Engineer: The target is a MarR family transcriptional regulator from Pseudomonadota: MLIHCKRAYEPAMADDGQRFLVDRLWPRGVSHERLQAQWLKEVAPSNELRQWFDHRAERWDEFRQRYWRELAAQPRSLAPLRDALAAGPVTLVYGARDTGHNQAVALRDYLLAHPRRAA

The starting binder is: NDEDYEEDLGEEGNRIREIISFLYFAKARFKRHAKMIDEIAAYAESGKMKEAKELFEALLRQMDALAKNGIYVYLKNFAR

Folding the sequences together gives this model.
């Protein structure tokens, strides 16, 4: 199971598999043609959580805990991602400049830690 | 006001942006249907949303036999 995280400004590549934009807002200056991703707004952090985090790396551990609780409260919102992962690689696309502390990384970690019922 | 993101377009504007974004993705994925996808996008960009929806529903019927992946389910939600 392969889950990649890529900034929206990086080129889309064939081995990205299915691509999903996981931001609540649209990344500035990215065209639809360049994005090449399904906007899956419903899995993004709530506006309240996004604004509280405000890209502050010192808040990362708490952001991750709170975002994981939001994901657990809305498990049906993950169905498109889980279906895509059953079919092949997935790339989570995000706009944030911090490549290590963003919602795509937290979402990837969540999906890896909570796989769909395994055989 | 976040400098890294565009202003929120509201519910309707975001839905249009989602539809266009998905049509570009579907065109790249389903090259056999590329001409039909281009026609759908052209209708939508010219404000002919009724025609765009009708042609999109026709596309979905052609893809119905391939309804074994999440892309088909996502496409059906656009028909609403």
């Amino acid at each position: 199971m392969l889950i990649h995280c890529k900034r929206a400004y990086e080129p889309a590549m064939a081995d990205d598999g299915q691509r999903f934009l996981v931001d609540r807002l649209w990344p500035r200056g990215v065209s639809h043609e360049r994005l090449q991703a399904q906007w899956l707004k419903e899995v993004a952090p709530s506006n309240e959580l996004r604004q509280w985090f405000d890209h502050r790396a010192e808040r990362w551990d708490e952001f991750r805990q709170r975002y994981w609780r939001e994901l657990a409260a809305q498990p049906r919102s993950l169905a498109p991602l889980r279906d895509a992962l059953a079919a092949g690689p997935v790339t989570l696309v995000y706009g944030a400049r911090d490549t290590g502390h963003n919602q795509a990384v937290a979402l990837r970690d969540y999906l890896l830690a909570h796989p769909r019922r395994a055989a | 006001n976040d400098e890294d993101y565009e202003e929120d377009l509201g519910e309707e504007g975001n839905r249009i942006r989602e539809i266009i974004s998905f049509l570009y993705f579907a065109k790249a994925r389903f090259k056999r249907h590329a001409k039909m996808i281009d026609e759908i996008a052209a209708y939508a960009e010219s404000g002919k949303m009724k025609e765009a929806k009708e042609l999109f529903e026709a596309l979905l019927r052609q893809m119905d036999a391939l309804a074994k992946n999440g892309i088909y389910v996502y496409l059906k939600n656009f028909a609403r």

Analyst: All structures and effects here come from computational prediction, and real binding may differ.

Engineer: What does p.Glu18Gln do in the binder's first helix?

Analyst: It is predicted to boost binding. Glu18 only rests against target Trp39, while Gln18 adds hydrogen bonds to that residue's backbone and to target Glu42. The amide can donate hydrogen bonds where a carboxylate cannot, which probably explains the gain. This variant becomes the baseline.

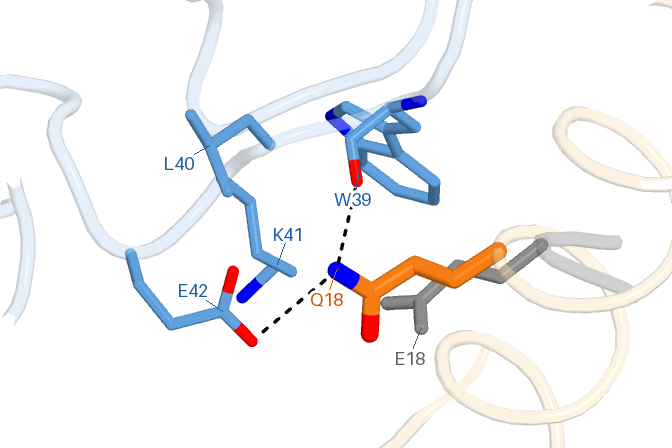
Mutation p.Glu18Gln beside target Trp39, Lys41 and Glu42, with the old side chain gray, the new one orange and target residues blue. Only one of the repeated predictions is pictured each time, with dashes for its possible hydrogen bonds; a bond that most other predictions lack is treated as absent in the text.

Engineer: What about p.Tyr43Leu/p.Asp64Pro, in the second helix and a loop?

Analyst: That brings a large predicted gain, and both mutations join the baseline. Neither position touches the target steadily, before or after. Elsewhere, binder Arg29 gains a hydrogen bond to the target's Gly17 backbone, binder Asn69 gains one to target Gln18, and binder Tyr72 meets target Pro80. The pair may reshape or stiffen the binder, but neither can be credited alone.

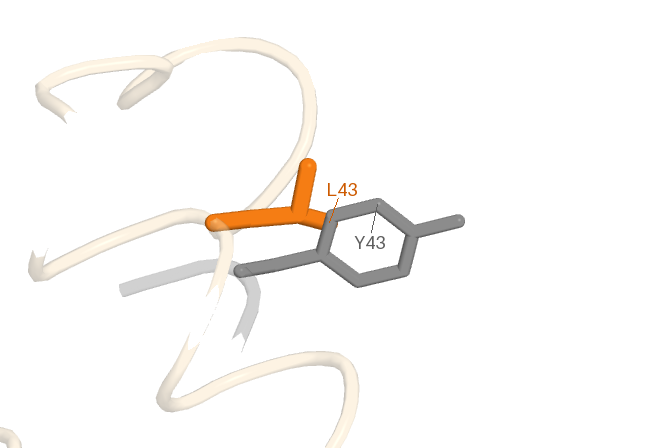
Mutation p.Tyr43Leu, with no target residue near enough to draw.

Engineer: And p.Tyr72Arg, in the fourth helix?

Analyst: Predicted affinity is about unchanged, so the baseline stays. Tyr72 lies against target Leu40 and Pro80 and hydrogen-bonds to Glu42. Arginine keeps Pro80 but trades the others for target Ala79 and a salt bridge with Asp83, apparently an even exchange.

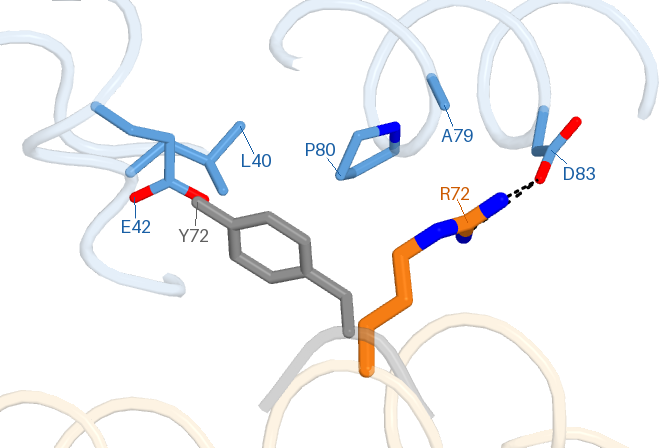
Mutation p.Tyr72Arg with target Leu40, Glu42, Ala79, Pro80 and Asp83.

Engineer: How does p.Phe25Asn fare in the first helix?

Analyst: Predicted affinity decreases, and Phe25 stays. The ring contacts target Gln38, whereas asparagine meets Gln36 and Ala37, hydrogen-bonding to the latter's backbone. The recently gained contacts of binder Arg29, Asn69 and Tyr72 disappear, so a bulky ring may help seat the binder.

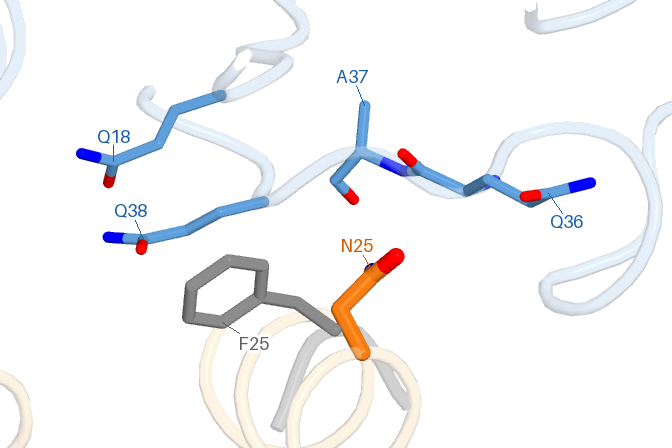
Mutation p.Phe25Asn with target Gln18, Gln36, Ala37 and Gln38.

Engineer: What happens with p.Asn77His, near the binder's C-terminus?

Analyst: This is expected to be a stronger binder, and it becomes the baseline. Asn77 has no steady target contact, and histidine only grazes target Glu42. Binder Phe25 also shifts from target Gln38 to Gln18, Gln36 and Ala37, so the benefit may be indirect.

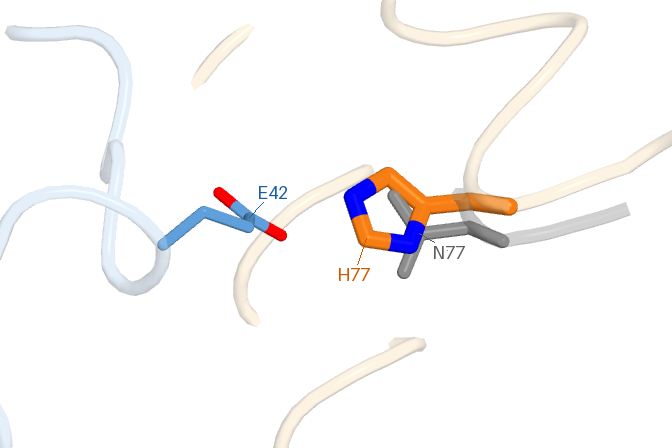
Mutation p.Asn77His near target Glu42.

Engineer: And p.Asn14Lys, in the first helix?

Analyst: Predicted affinity is lower, so Asn14 remains. Both side chains touch target Trp39 and Lys41, but lysine brings a positive charge beside Lys41, which may be unfavorable. Binder Glu6 also loses its hydrogen bond to the target's Gly29 backbone.

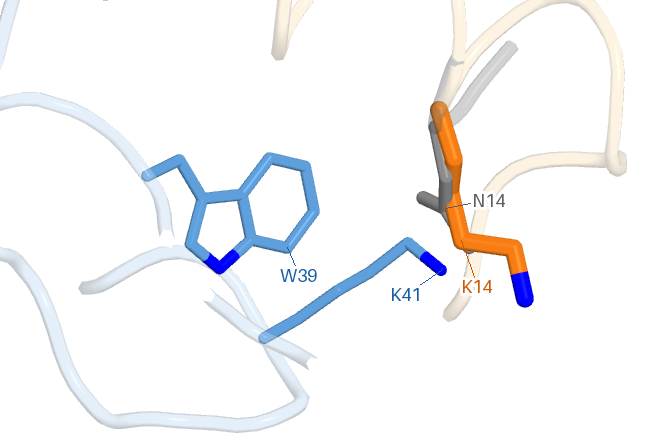
Mutation p.Asn14Lys with target Trp39 and Lys41.

Engineer: What does p.Phe22Ala do, further along that helix?

Analyst: It is predicted to diminish binding and is dropped. Phe22 sits against target Gln38, which alanine scarcely reaches. Binder Lys68, Asn69 and Tyr72 lose contacts with target Asp83, Gln18 and Leu40, respectively, suggesting that the ring also supports the fourth helix.

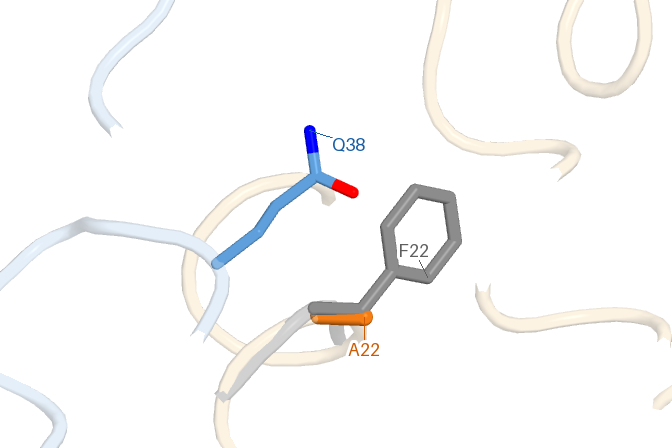
Mutation p.Phe22Ala beside target Gln38.

Engineer: What about p.Asn14Leu?

Analyst: The predicted loss is large, and the baseline holds. Leucine keeps target Lys41 but leaves Trp39 for Leu25. Binder Glu6 loses contacts with target Arg28 and Gly29, and binder Ile20 leaves target His32. Taken with the lysine result, this suggests that a compact, neutral, polar side chain fits best here.

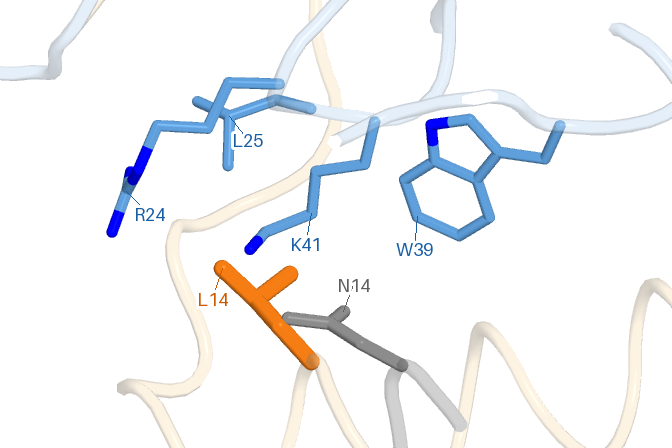
Mutation p.Asn14Leu with target Arg24, Leu25, Trp39 and Lys41.

Engineer: And p.Phe25Tyr?

Analyst: Predicted affinity holds about level, so Phe25 stays. Tyrosine keeps the contacts with target Gln18, Gln36 and Ala37 and adds Gln38. The ring seems to be what matters, as the hydroxyl finds no hydrogen bond to the target.

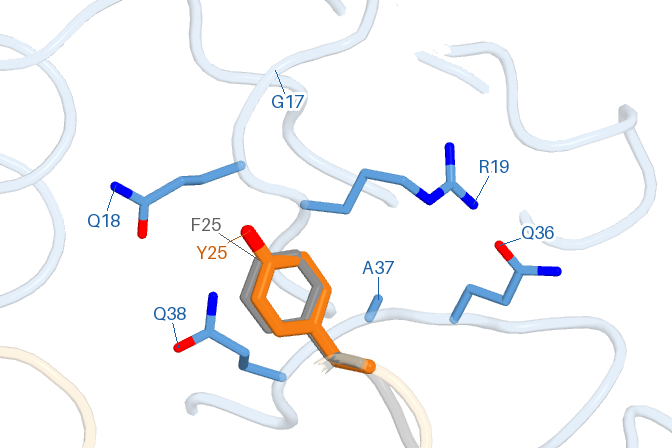
Mutation p.Phe25Tyr with target Gln18, Gln36, Ala37 and Gln38.

Engineer: How does p.Arg17Lys/p.Phe22Ile fare, both in the first helix?

Analyst: It is expected to be a much weaker binder, and neither mutation is kept. Lys17 retains arginine's contacts with target Trp26 and Trp39 and adds His32, while Ile22 still touches target Gln38. As with Ala22, binder Lys68 and Asn69 lose their target partners. Flat side chains may fit better here, but the two effects cannot be separated.

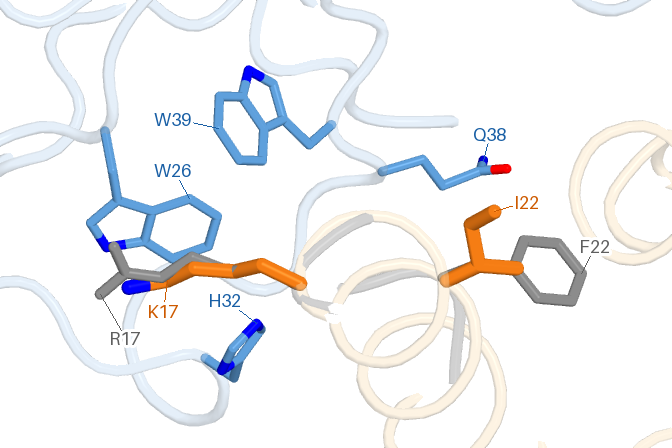
Mutations p.Arg17Lys/p.Phe22Ile with target Trp26, His32, Gln38 and Trp39.

Engineer: What does p.Arg29Glu do, later in that helix?

Analyst: Predicted affinity decreases, so Arg29 remains. Arginine hydrogen-bonds to the target's Gly17 backbone, while glutamate makes no steady contact. The charge reversal may be responsible, since target Asp15 and Asp16 directly precede Gly17.

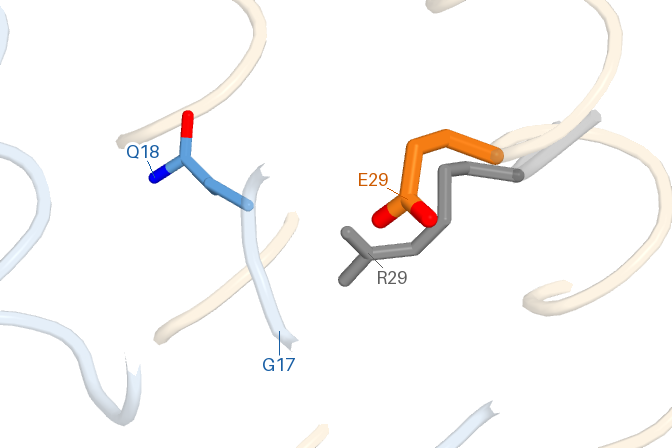
Mutation p.Arg29Glu near target Gly17 and Gln18.

Engineer: And p.Gln18Glu, restoring the starting residue?

Analyst: That gives a predicted loss, and Gln18 stays. Glutamate still touches target Trp39 but gives up the hydrogen bonds to its backbone and to target Glu42. Binder Lys76 also loses contact with Glu42. This supports a preference for a neutral hydrogen-bond donor beside that acidic residue.

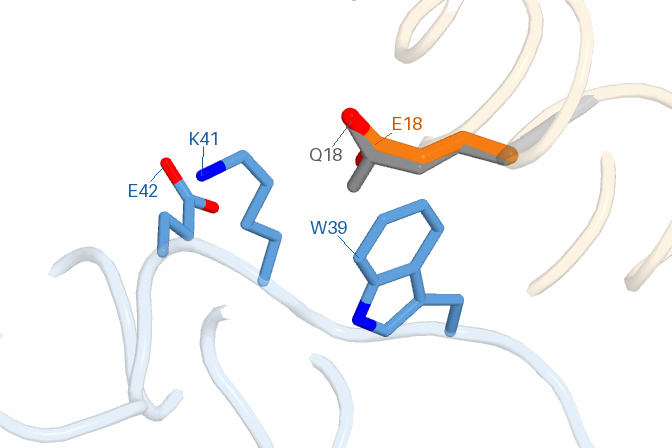
Mutation p.Gln18Glu with target Trp39, Lys41 and Glu42.

Engineer: What about p.Tyr5Val/p.Asn69Leu, in the N-terminal loop and fourth helix?

Analyst: Predicted affinity is far lower, and both are discarded. Tyr5 nestles among target Asp23, Leu25, Pro27 and Gly95, hydrogen-bonding to Asp23 and the Ala96 backbone. The shorter valine touches Leu25 and Trp26 and keeps only the backbone hydrogen bond to Arg28. Binder Asp4 also loses its salt bridge with target Arg97, pairing with Arg28 instead. Leu69 gives up asparagine's hydrogen bond to target Gln18 and just brushes Gln38. Either mutation could drive the result.

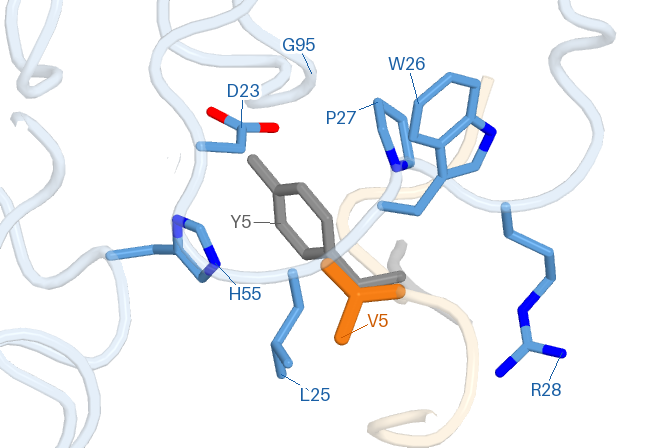
Mutation p.Tyr5Val with target Asp23, Leu25, Trp26, Pro27, Arg28 and Gly95.

Engineer: What happens when p.Phe25Asn/p.Tyr72Arg come together?

Analyst: The pair is predicted to diminish binding sharply, so the baseline stands. Asn25 touches target Gln36 and hydrogen-bonds to the Ala37 backbone but loses Gln18. Arg72 holds none of tyrosine's contacts and finds no steady replacement, and binder Ser21 and Phe22 lose contacts too. Arginine was tolerated alone on an earlier baseline, so its fit may depend on the ring at position 25.

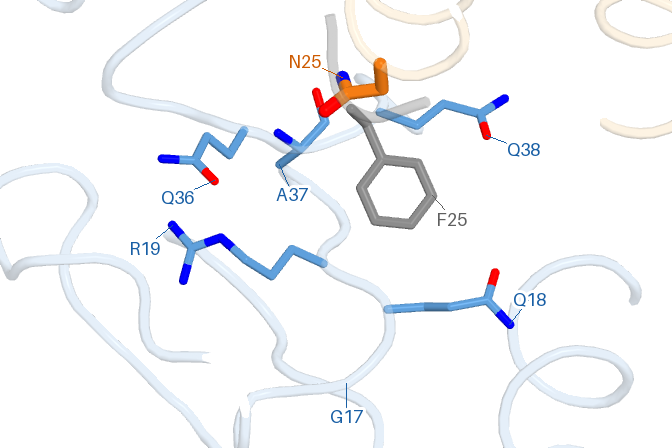
Mutation p.Phe25Asn with target Gln18, Gln36, Ala37 and Gln38.

Engineer: And p.Tyr72Trp?

Analyst: Predicted affinity hardly moves, and Tyr72 stays. Tryptophan keeps target Pro80 while losing Leu40 and the hydrogen bond to Glu42. Its broader ring may compensate.

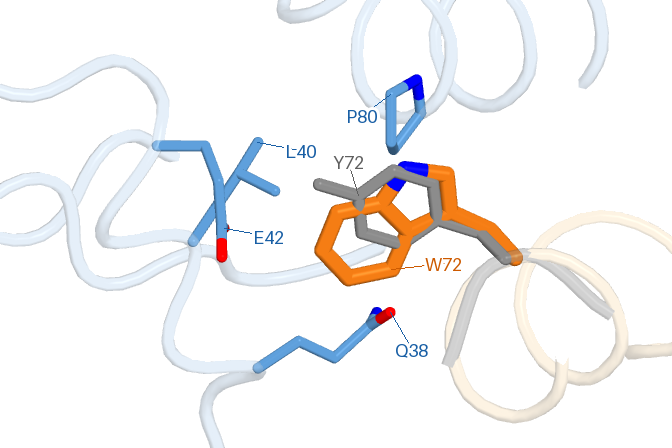
Mutation p.Tyr72Trp with target Gln38, Leu40, Glu42 and Pro80.

Engineer: What does p.Tyr24Phe do in the first helix?

Analyst: There is no clear predicted change, so the baseline is unaltered. Both rings lie against target His32 and Glu33, suggesting that the hydroxyl is dispensable.

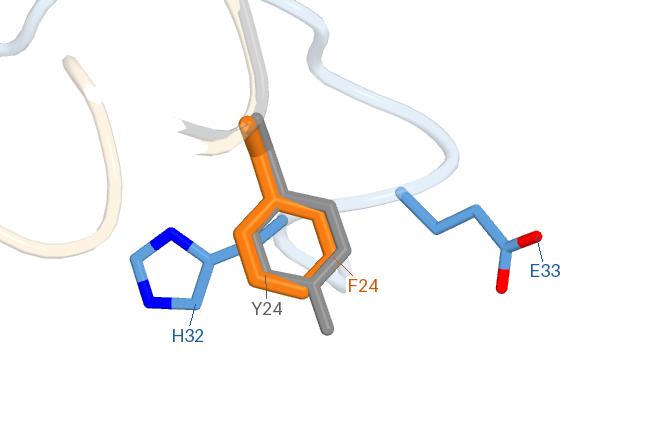
Mutation p.Tyr24Phe with target His32 and Glu33.

Engineer: And p.Tyr72Phe?

Analyst: This is expected to be a weaker binder and is not kept. Phenylalanine loses steady contact with target Leu40, Glu42 and Pro80, while binder Phe25 and Ala28 leave target Gln36. Since tryptophan manages without the Glu42 hydrogen bond, staying against Pro80 may be what counts.

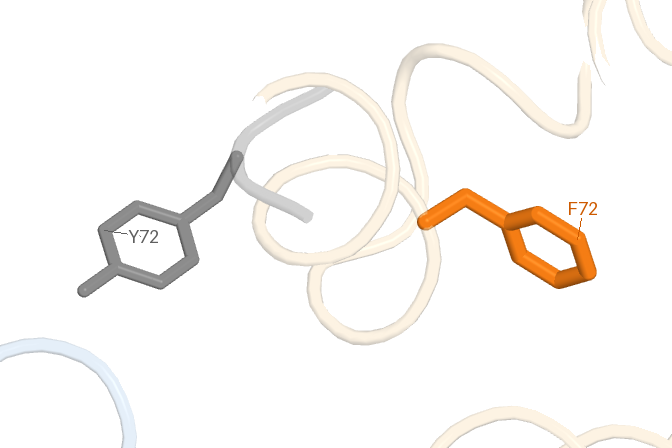
Mutation p.Tyr72Phe, with the old binder overlaid on the new pose and no target residue near enough to draw.

Engineer: How does p.Arg29Lys fare?

Analyst: Predicted affinity is about the same, so Arg29 stays. Lysine loses the hydrogen bond to target Gly17 and makes no steady contact. Set beside the glutamate result, this suggests that charge matters more than that bond.

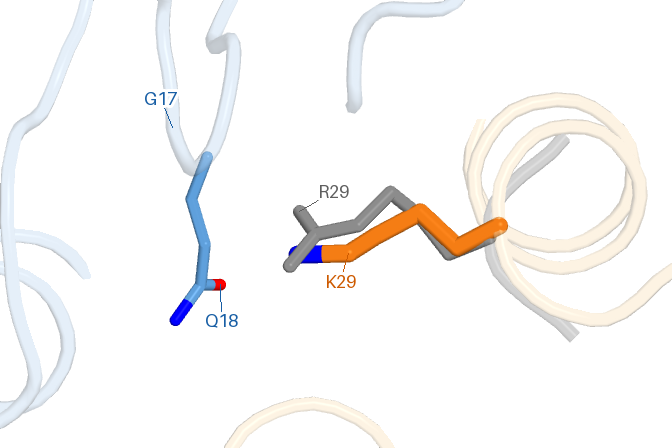
Mutation p.Arg29Lys near target Gly17 and Gln18.

Engineer: Which design comes out best overall?

Analyst: The baseline carrying p.Glu18Gln/p.Tyr43Leu/p.Asp64Pro/p.Asn77His has far higher predicted affinity than the start, with a confidently modelled interface. Its sequence is: NDEDYEEDLGEEGNRIRQIISFLYFAKARFKRHAKMIDEIAALAESGKMKEAKELFEALLRQMPALAKNGIYVYLKHFAR

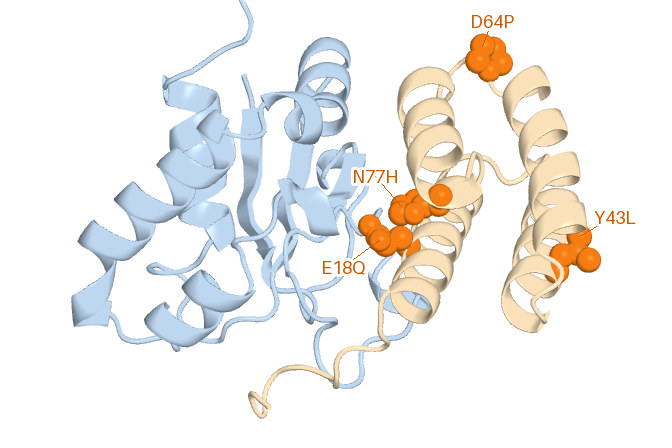
The final complex, with the target pale blue, the binder pale orange and side chains that differ from the start as orange spheres.

Engineer: What does this target want from a binder?

Analyst: The predictions favor an N-terminal loop that hydrogen-bonds along target Trp26 to Gly29, with binder Asp4 paired to target Arg97 and binder Tyr5 reaching target Asp23. In the first helix, they favor compact, polar Asn14 and the hydrogen-bond donor Gln18 beside target Trp39, with binder Arg17 against target Trp26 and Trp39. Aromatic rings suit binder positions 22, 24 and 25, facing the target's His32 to Gln38 stretch, and position 29 prefers a positive charge.

In the fourth helix, binder Asn69 bonds to target Gln18, and position 72 does best with a side chain that stays against target Pro80. His77 and the Leu43/Pro64 pair are favored despite little or no direct contact.

The predictions argue against acids at binder positions 18 and 29, lysine or leucine at 14, small side chains at 22 and 25, and phenylalanine at 72. Tyr5, Arg17 and Asn69 are worth keeping too, although each was replaced only alongside another mutation.